Substitutions in an antibody Fv against archaeal elongation factor 1-beta

The starting design is an antibody Fv modelled against the strands of archaeal elongation factor 1-beta, with CDR-H3 making most of the contact. All structures and outcomes here are computed, and none has been measured.

Target: MPGKVAVIFQVYADAGKEEAVKKEIVEKLNPKGVQLEEVAFGIKIIKVMFINDDQAGTTDKEEAELRKISGVNEVEVIDESLL

Starting design: VH: QVQLVQSGAEVKKPGSSVKVSCKASGGSISRLTISWVRQAPGQGLEWMGWIRGFRGKPNYAQKFQGRVIITADESSNTAYMELNSLKSEDTAVYYCAKEHVRLEEDGGGYLIKTLDIWGQGTMVTVSS VL: DIVLTQTPLSLPVSLGDQASISCRSSQSVDDELGLNMLHWYLQKPGQSPKLLIYKISNLASGVPDRFSGSGSGTDFTLKISRVEAEDLGVYFCSQTDQSGRYTFGAGTKLELK

Here is the predicted structure of the unmutated complex.
């Protein structure tokens, strides 16, 4: 049953809205993992992991959905790993 | 079971380049992440970078950025590491190694990455 | 940049001894997100390195239970309850981030007295 890919996004939210954005990501997209990470004093980023089938375009769709969430400034793919 | 077999030892002059091969068997390189790690004589391990076969995009350690080129060739099932502008301090055994990824669901979900399958190593000697 | 400092650099033992190897990181590798990415590799004489312990305390496949790992924050320890001849070699601690970047300690050589 190979062909699963773990994709990790780094999501930058408006200051002070990180928890609300995290909650909405979980509710709307049901990712495999979501973590808040403090990267500097008072600055938090959201790391979001999805487990995808090895299909073209899935990562692009997830990125687009993340960008639609109110309070999201920027979305980066920081990892794509075969499981 | 994946196996990695590397090219033979090389003796090089300063200022030249070396290209070490790492042939995979028991699995397609297009589905592997291959790291390169070197070990100078009597020294520890130094990570140089990796390439993902299915994406073809390398990631380099900052120390080697600009001097190292890591590639993968699906048709030969082989990864390559080329190191340019060689110096005597580049004398080392060069290893390729396959990344193993574990999904850990505790703690909000994350990946654990280790190097589980290693090639036999390639000695590169840089001397005048 | 994270630096891993191993002590001792050389550990002479007799077979059957208990052995303990320390790894200290320049930055905490233990955080509330569970990103404790401290691993141990063993390089036996004339061989390539092999994964021994991952995520502080988990034994890799085929590793006997006389090996154990522990630690948190900046201080980590590998222990061997009874050293056997097959355990001789160089032990490296390693830190790996989620994007697959690796750092290694300088190694501890476990050798016979």
């Amino acid at each position: 049953m190979p062909g699963k890919v773990a994709v990790i996004f780094q999501v930058y939210a408006d200051a002070g809205k990180e928890e609300a954005v995290k909650k909405e990501i979980v509710e709307k997209l049901n990712p495999k993992g979501v973590q808040l990470e403090e990267v500097a004093f008072g600055i938090k980023i959201i790391k979001v992991m999805f487990i995808n089938d090895d299909q073209a375009g899935t990562t692009d769709k997830e990125e687009a959905e993340l960008r639609k969430i109110s309070g999201v400034n920027e979305v980066e793919v920081i990892d794509e790993s075969l499981l | 079971q994946v196996q990695l077999v590397q090219s033979g030892a090389e003796v090089k002059k300063p200022g030249s380049s070396v290209k070490v091969s790492c042939k995979a068997s028991g699995g397609s390189i297009s589905r592997l992440t291959i790291s390169w790690v070197r070990q100078a004589p009597g020294q520890g391990l130094e990570w140089m970078g990796w390439i993902r076969g299915f994406r073809g995009k390398p990631n380099y350690a900052q120390k080697f950025q600009g001097r190292v080129i890591i590639t993968a060739d699906e048709s030969s099932n082989t990864a390559y590491m080329e190191l340019n502008s060689l110096k005597s301090e580049d004398t080392a055994v060069y290893y390729c190694a396959k990344e193993h990824v574990r999904l850990e669901e505790d703690g909000g979900g994350y990946l654990i990455k280790t190097l589980d399958i290693w090639g036999q190593g390639t000695m590169v000697t840089v001397s005048s | 940049d994270i630096v891993l400092t191993q002590t001792p650099l050389s550990l002479p033992v007799s077979l059957g001894d208990q052995a303990s190897i320390s790894c200290r990181s320049s930055q905490s590798v233990d955080d509330e997100l569970g990103l404790n990415m401290l691993h141990w590799y063993l390089q036996k004489p004339g061989q390539s390195p092999k994964l021994l312990i991952y995520k502080i305390s988990n034994l890799a496949s085929g590793v006997p239970d006389r090996f154990s790992g522990s630690g948190s924050g900046t201080d980590f320890t590998l222990k061997i309850s009874r050293v056997e001849a097959e355990d001789l070699g160089v032990y490296f601690c390693s830190q790996t981030d989620q994007s697959g970047r690796y750092t290694f300690g300088a190694g501890t050589k476990l050798e016979l007295k």

Numbering is sequential along each chain, and binder residues always carry VH or VL. VH Leu103 and VH Leu111 cover a hydrophobic patch formed by target Ala6, Ile8, Met49 and Ile51. Nearby, VH Arg52, VH Arg55 and VH Lys113 pair with the acidic target residues Asp79 and Glu80. The light chain contributes little beyond VL Leu33, which rests on target Gln35. Each candidate is made from, and compared with, the best design so far, called the template.

The first candidate changes VL leucine 33 to phenylalanine and is predicted to be neutral. The ring keeps the CDR-L1 contact with target Gln35 and also reaches target Lys47. Both are polar, so extra hydrophobic surface probably has little to gain here. The starting design remains the template.

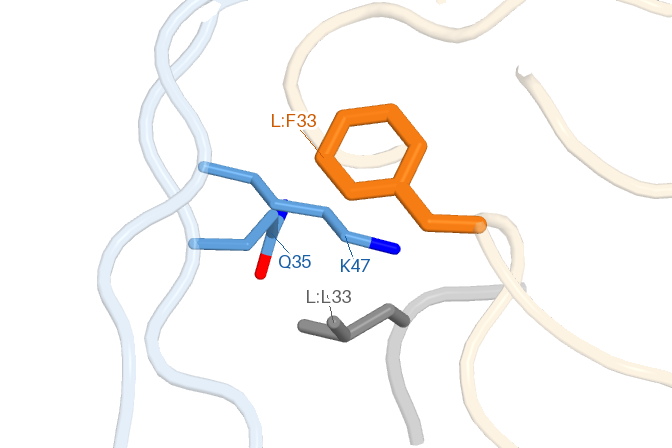
VL leucine 33 to phenylalanine near target Gln35 and Lys47, with the old binder overlaid on the new pose, the old side chain gray, the new one orange and target residues blue. The close-ups each come from a single predicted structure, whose polar contacts are dashed; some don't hold up in repeat predictions, and the text doesn't count them.

Changing VH leucine 111 to methionine gives a predicted loss. Leucine sits against target Ala6, Ile8 and Met49. Methionine keeps Ala6 and Ile8 but leaves Met49 for the polar Asp79 and Ser81. A compact, branched side chain seems to fit this patch better than a long, flexible one.

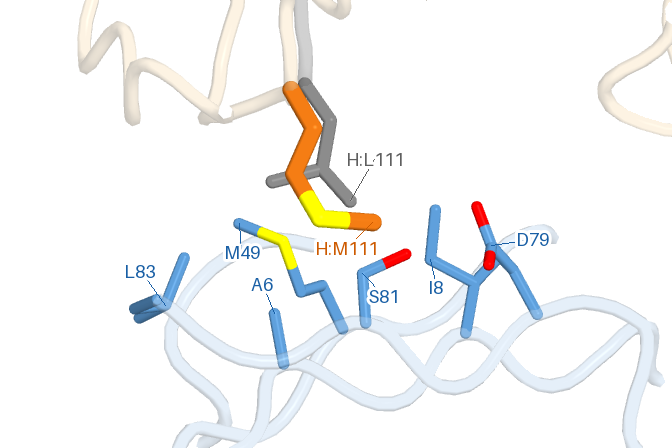
VH leucine 111 to methionine, with target Ala6, Ile8, Met49, Asp79 and Ser81.

VH valine 101 to threonine ranks about the same as the template. Both side chains lie against target Ser81 and Leu83. Threonine has nearly the shape of valine, which may be why the hydroxyl is tolerated. Valine stays.

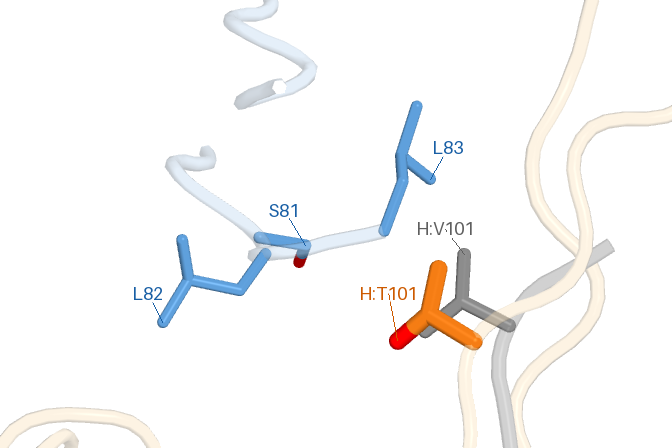
VH valine 101 to threonine beside target Ser81, Leu82 and Leu83.

With VH leucine 103 to methionine, the candidate is a poorer predicted binder. Leucine covers target Met49 and Ile51, whereas methionine holds on to Ile51 and trades Met49 for Lys32. Moving hydrophobic bulk off the patch and toward a charged residue is the likely cost.

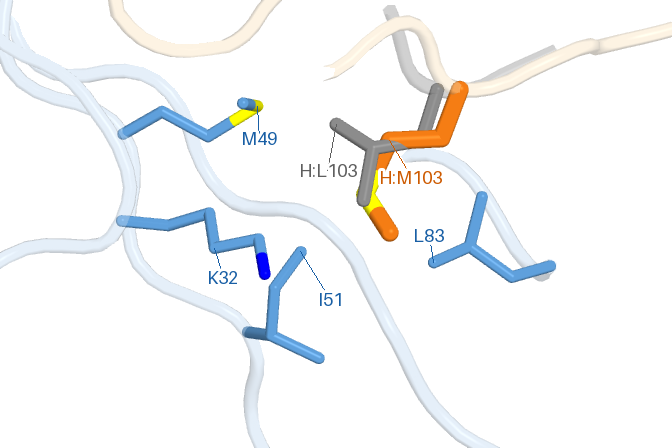
VH leucine 103 to methionine among target Lys32, Met49, Ile51 and Leu83.

VH arginine 52 to proline is predicted to be deleterious. This CDR-H2 arginine forms a salt bridge with target Asp79, lies against Glu80 and donates a hydrogen bond to its backbone. Proline makes no lasting contact. It has neither the charge nor the reach, and it may also distort the loop.

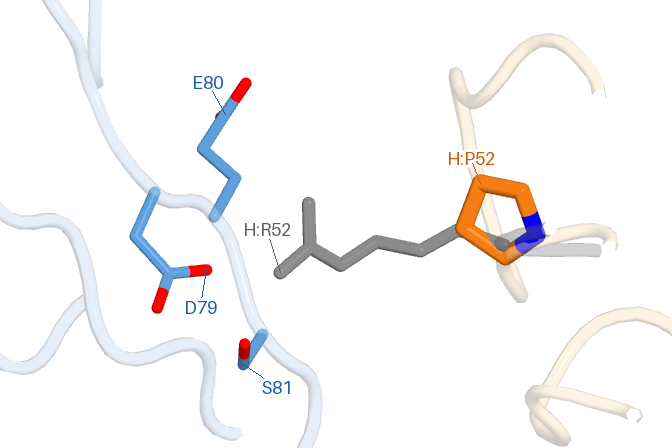
VH arginine 52 to proline, with target Asp79, Glu80 and Ser81.

The candidate carrying VH lysine 113 to valine ranks worse. Lysine reaches from CDR-H3 to form a salt bridge with target Asp79 and a hydrogen bond with Ser81. The short, nonpolar valine supplies neither, suggesting that this acidic site needs a positive partner.

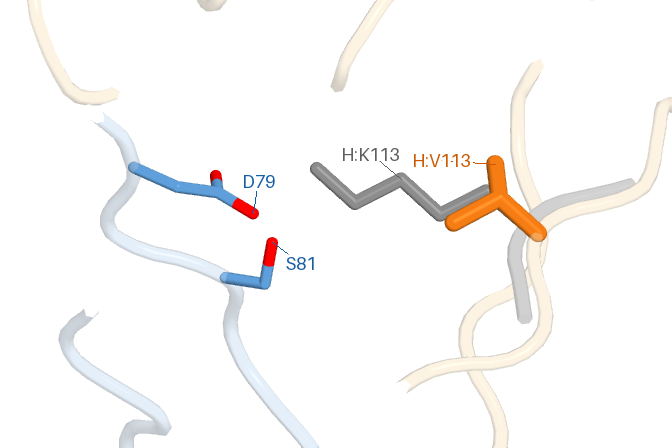
VH lysine 113 to valine, with target Asp79 and Ser81.

VL serine 99 to arginine brings a predicted gain. The serine, in CDR-L3, only grazes target Ile78 and Asp79. Arginine is long enough to lie along Ile78 and form a salt bridge with target Glu76, and neighboring VL Gln98 picks up a hydrogen bond to target Lys47. The gain plausibly comes from engaging an acid that had no binder partner. This candidate becomes the template.

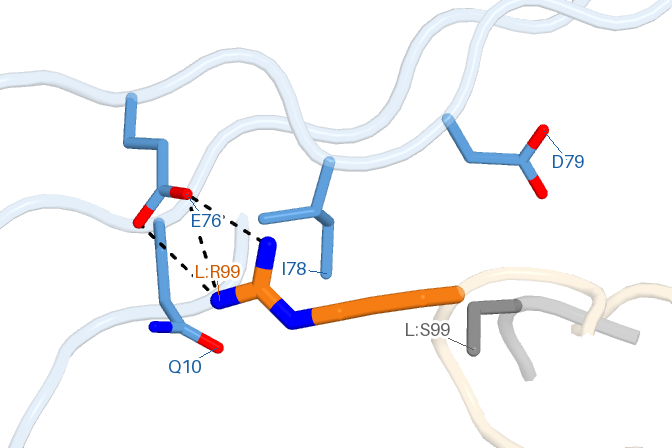
VL serine 99 to arginine near target Gln10, Glu76, Ile78 and Asp79.

Substituting VH leucine 111 to lysine produces a large predicted loss. Lysine retains the contacts with target Ala6, Ile8 and Met49, and even adds a salt bridge to Asp79 and a hydrogen bond to Ser81, although contacts with target Lys32, Gln35 and Glu37 drop away elsewhere. The new bonds probably cannot repay the cost of stripping water from a charge beside a hydrophobic patch, especially with VH Lys113 already serving the same partners. More contacts at a position need not mean a better fit.

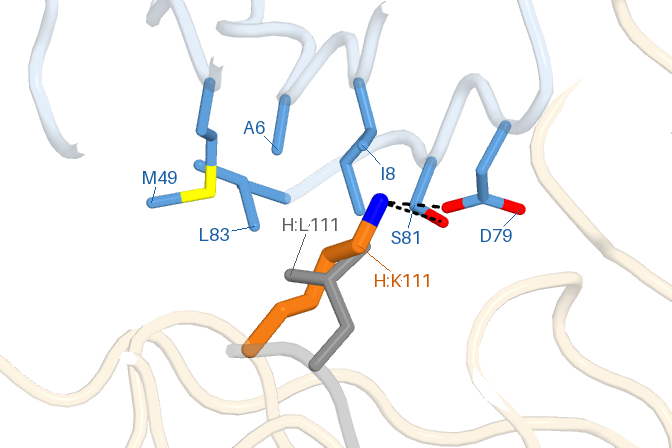
VH leucine 111 to lysine, with target Ala6, Ile8, Met49, Asp79 and Ser81.

VH phenylalanine 54 to aspartate leaves predicted binding essentially unchanged. The ring's packing against target Val5, Glu80, Ser81 and Leu82 is gone, and the new carboxylate sits near a like charge, target Asp54. VH Arg52 also loses its salt bridge to target Asp79 while picking up Leu82. These mostly unfavorable changes do not explain the neutral result. The template keeps phenylalanine.

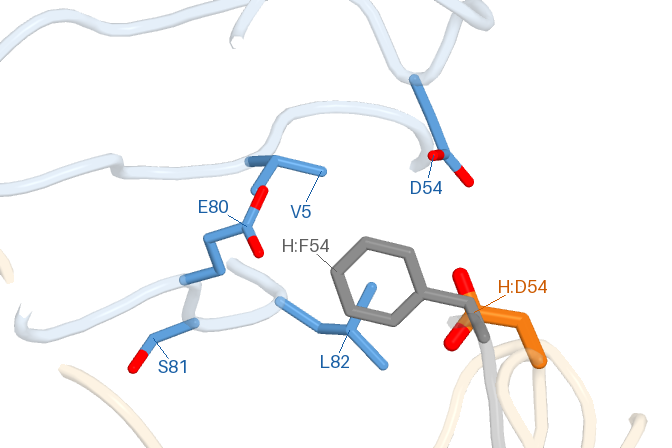
VH phenylalanine 54 to aspartate, with target Val5, Asp54, Glu80, Ser81 and Leu82.

Made together, VH arginine 55 to glutamine and VL leucine 33 to alanine are predicted to be neutral. Glutamine gives up the salt bridge with target Glu80. The leucine, which in this template rests on target Glu37, shrinks to an alanine that just brushes Gln35. Unless their effects cancel, neither original side chain contributes much. Neither substitution is kept.

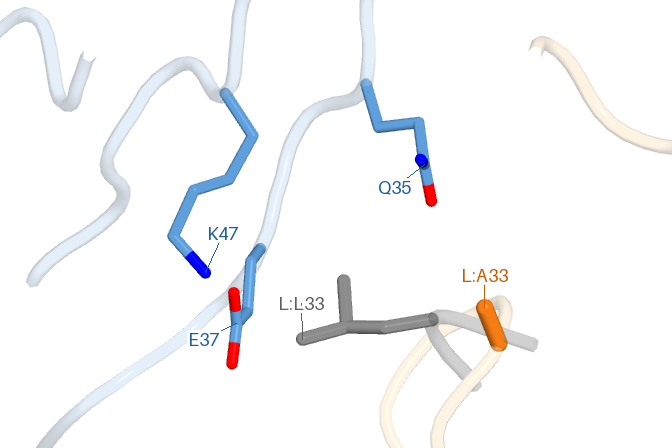
VL leucine 33 to alanine near target Gln35, Glu37 and Lys47.

The candidate combining VL leucine 33 to proline with VL glutamine 98 to glutamate ranks better. Proline withdraws from target Glu37 and makes no steady contact. Glutamate turns the hydrogen bond with target Lys47 into a salt bridge and touches Ile78, though it also comes near the like charge of Glu37. The salt bridge is a plausible cause, but proline could be shaping CDR-L1, and neither substitution is tested alone. Both enter the template.

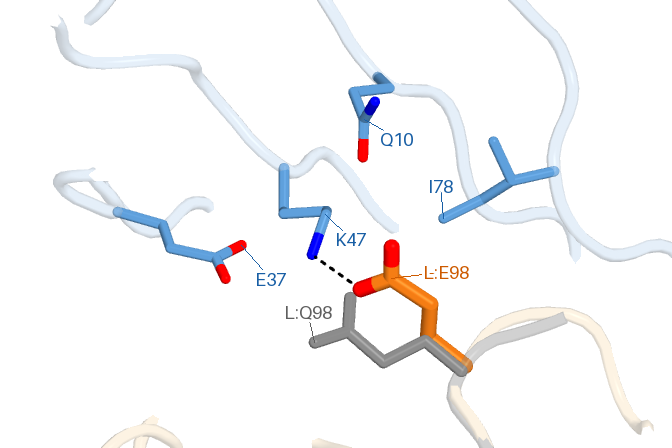
VL glutamine 98 to glutamate among target Gln10, Glu37, Lys47 and Ile78.

VL arginine 99 to tyrosine makes a poorer predicted binder. Tyrosine still lies against target Ile78 but cannot form the salt bridge with Glu76. Taken with the earlier comparison against serine, this suggests that the positive charge matters and bulk alone is not enough. Arginine stays.

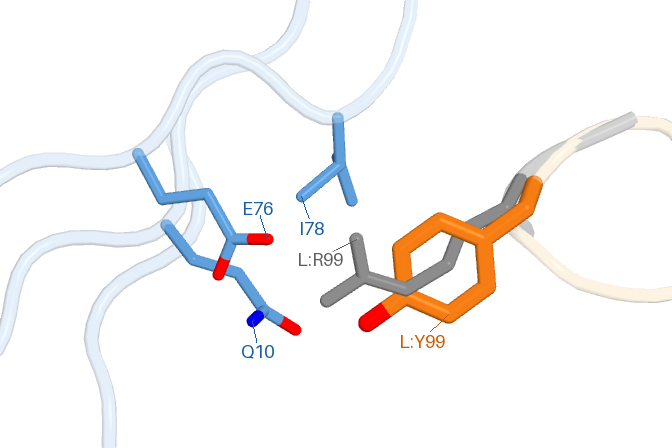
VL arginine 99 to tyrosine, with target Gln10, Glu76 and Ile78.

VH lysine 113 to glycine is predicted to be strongly deleterious. The bonds to target Asp79 and Ser81 disappear, as they do with valine, and this time the Fv adopts a different pose. Glycine may add loop flexibility on top of the missing charge. Both results point to this lysine as an anchor.

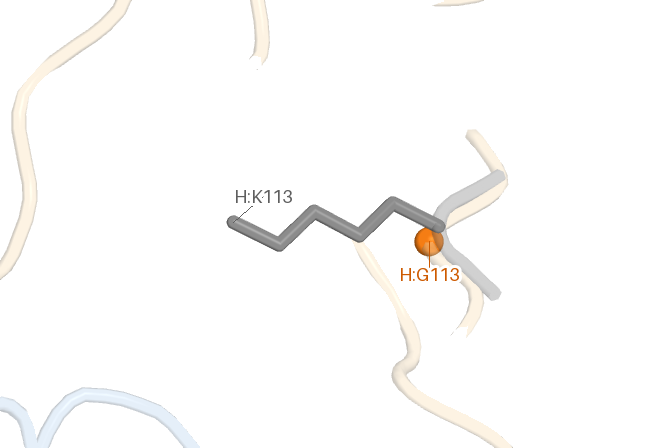
VH lysine 113 to glycine, with the old binder overlaid on the new pose and no target residue near enough to draw.

Changing VH glycine 109 to proline is predicted to be beneficial. In the template, glycine only skims target Gln35 and Met49. The proline ring settles against target Gly33, Val34, Gln35, Lys47, Val48 and Met49. Next door, VH Tyr110 now lies against target Gln35 and Glu37 and hydrogen bonds to the latter, while VH Glu105 loses its salt bridge with target Lys32. Proline probably fills a shallow space on the strands and stiffens a glycine-rich loop. This candidate is the new template.

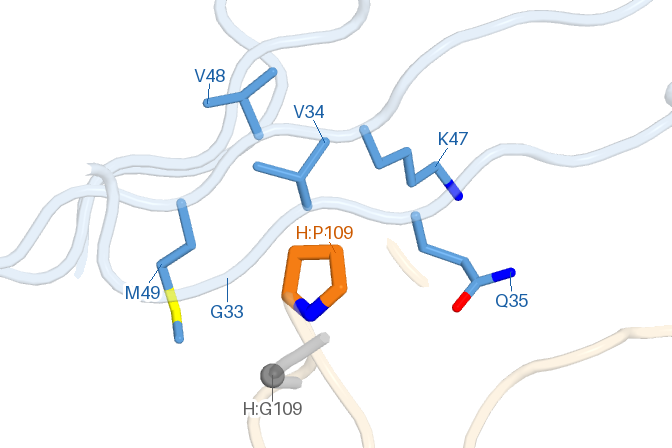
VH glycine 109 to proline, with the old binder overlaid on the new pose and target Gly33, Val34, Gln35, Lys47, Val48 and Met49 drawn.

VH arginine 55 to serine gives neither a predicted gain nor a loss. The salt bridge with target Glu80 goes, and nothing replaces it at this position. That pair may be exposed enough for water to compete with it, leaving little net benefit. The template is unchanged.

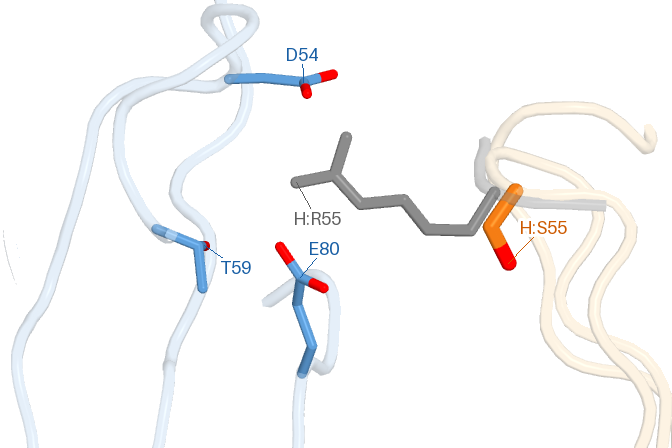
VH arginine 55 to serine near target Asp54, Thr59 and Glu80.

VH arginine 55 to tyrosine ranks level with the template. Tyrosine finds no stable partner in place of target Glu80, and VH Phe54 slips off target Val5 and Leu82. With both small and large uncharged residues tolerated, this part of CDR-H2 looks peripheral. Tyrosine is not kept.

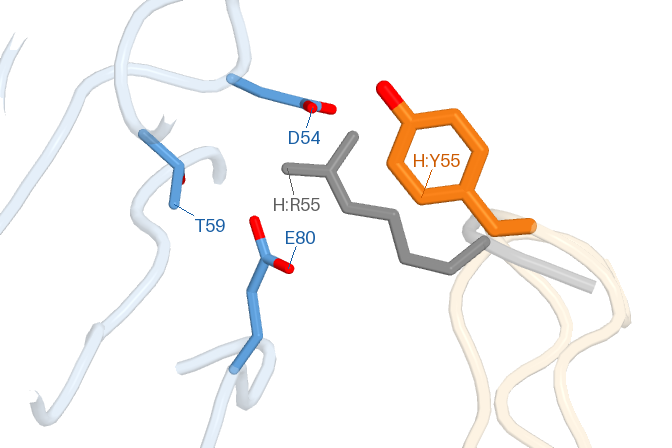
VH arginine 55 to tyrosine near target Asp54, Thr59 and Glu80.

For VH arginine 31 to tyrosine, the predicted effect is neutral. In the template, this CDR-H1 arginine pairs with target Asp54 and leans on Leu82, whereas tyrosine rests on target Pro2. One modest contact at the rim appears to stand in for another, and arginine remains.

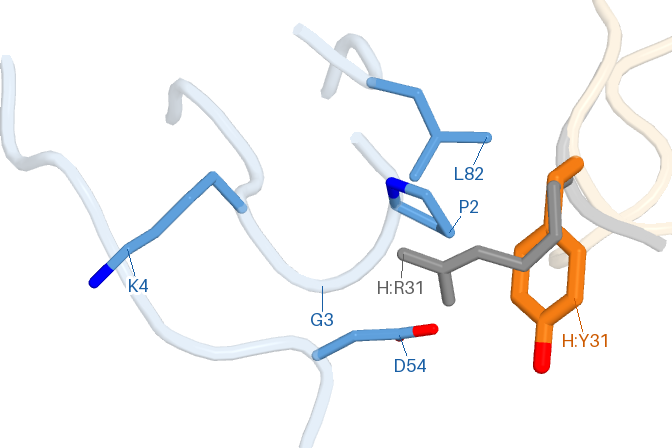
VH arginine 31 to tyrosine, with target Pro2, Gly3, Lys4, Asp54 and Leu82.

Pairing VH arginine 55 to glutamate with VH tyrosine 110 to tryptophan results in a predicted loss. Glutamate forfeits the salt bridge with target Glu80. Tryptophan gives up tyrosine's hydrogen bond to target Glu37 and spreads over Ile8 and the surface VH Pro109 occupies, and the proline loses target Gly33, Val34 and Gln35. Since VH position 55 tolerates other substitutions, crowding by tryptophan is a reasonable suspect. A negative charge near the target's acids could also be responsible, however, and this candidate cannot separate the two.

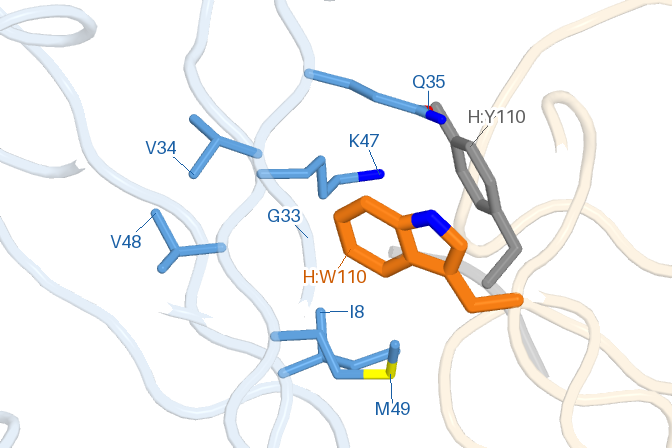
VH tyrosine 110 to tryptophan, with target Ile8, Gly33, Val34, Gln35, Lys47, Val48 and Met49.

The best design overall carries VH glycine 109 to proline, VL leucine 33 to proline, VL glutamine 98 to glutamate and VL serine 99 to arginine. It is a far better predicted binder than the starting design, and its interface is modelled with confidence.

Final design: VH: QVQLVQSGAEVKKPGSSVKVSCKASGGSISRLTISWVRQAPGQGLEWMGWIRGFRGKPNYAQKFQGRVIITADESSNTAYMELNSLKSEDTAVYYCAKEHVRLEEDGGPYLIKTLDIWGQGTMVTVSS VL: DIVLTQTPLSLPVSLGDQASISCRSSQSVDDEPGLNMLHWYLQKPGQSPKLLIYKISNLASGVPDRFSGSGSGTDFTLKISRVEAEDLGVYFCSQTDERGRYTFGAGTKLELK

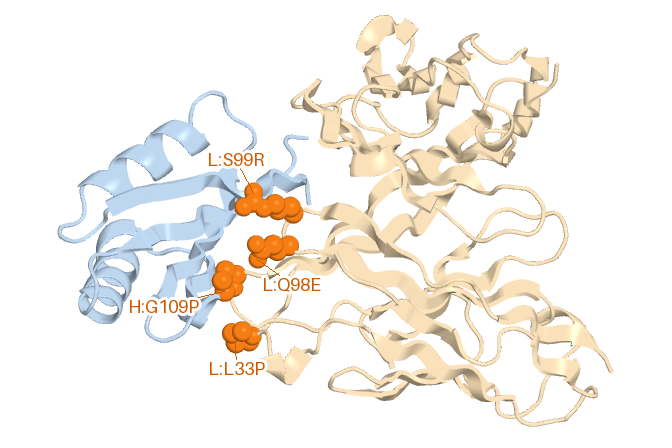
The whole final complex, with the target pale blue, the binder pale orange and side chains that differ from the start as orange spheres.

Against this target, the predictions favor a snug hydrophobic center bordered by matched charges. Leucines at VH 103 and VH 111 suit the patch around target Ala6, Ile8, Met49 and Ile51. Proline at VH 109 suits the adjoining strand surface, with VH Tyr110 reaching target Glu37. The acidic side calls for long, positive side chains: VH Lys113 and VH Arg52 toward target Asp79, and VL Arg99 toward target Glu76. VL Glu98 complements target Lys47, though it is supported only in combination with VL Pro33.

VH positions 31, 54, 55 and 101 tolerate the single substitutions tried, as does VL 33, but none of those improves predicted binding. The predictions argue against methionine in place of either central leucine, against removing the anchoring positive charges, and possibly against tryptophan beside VH Pro109. They particularly disfavor lysine on the hydrophobic patch at VH 111 and glycine at VH 113.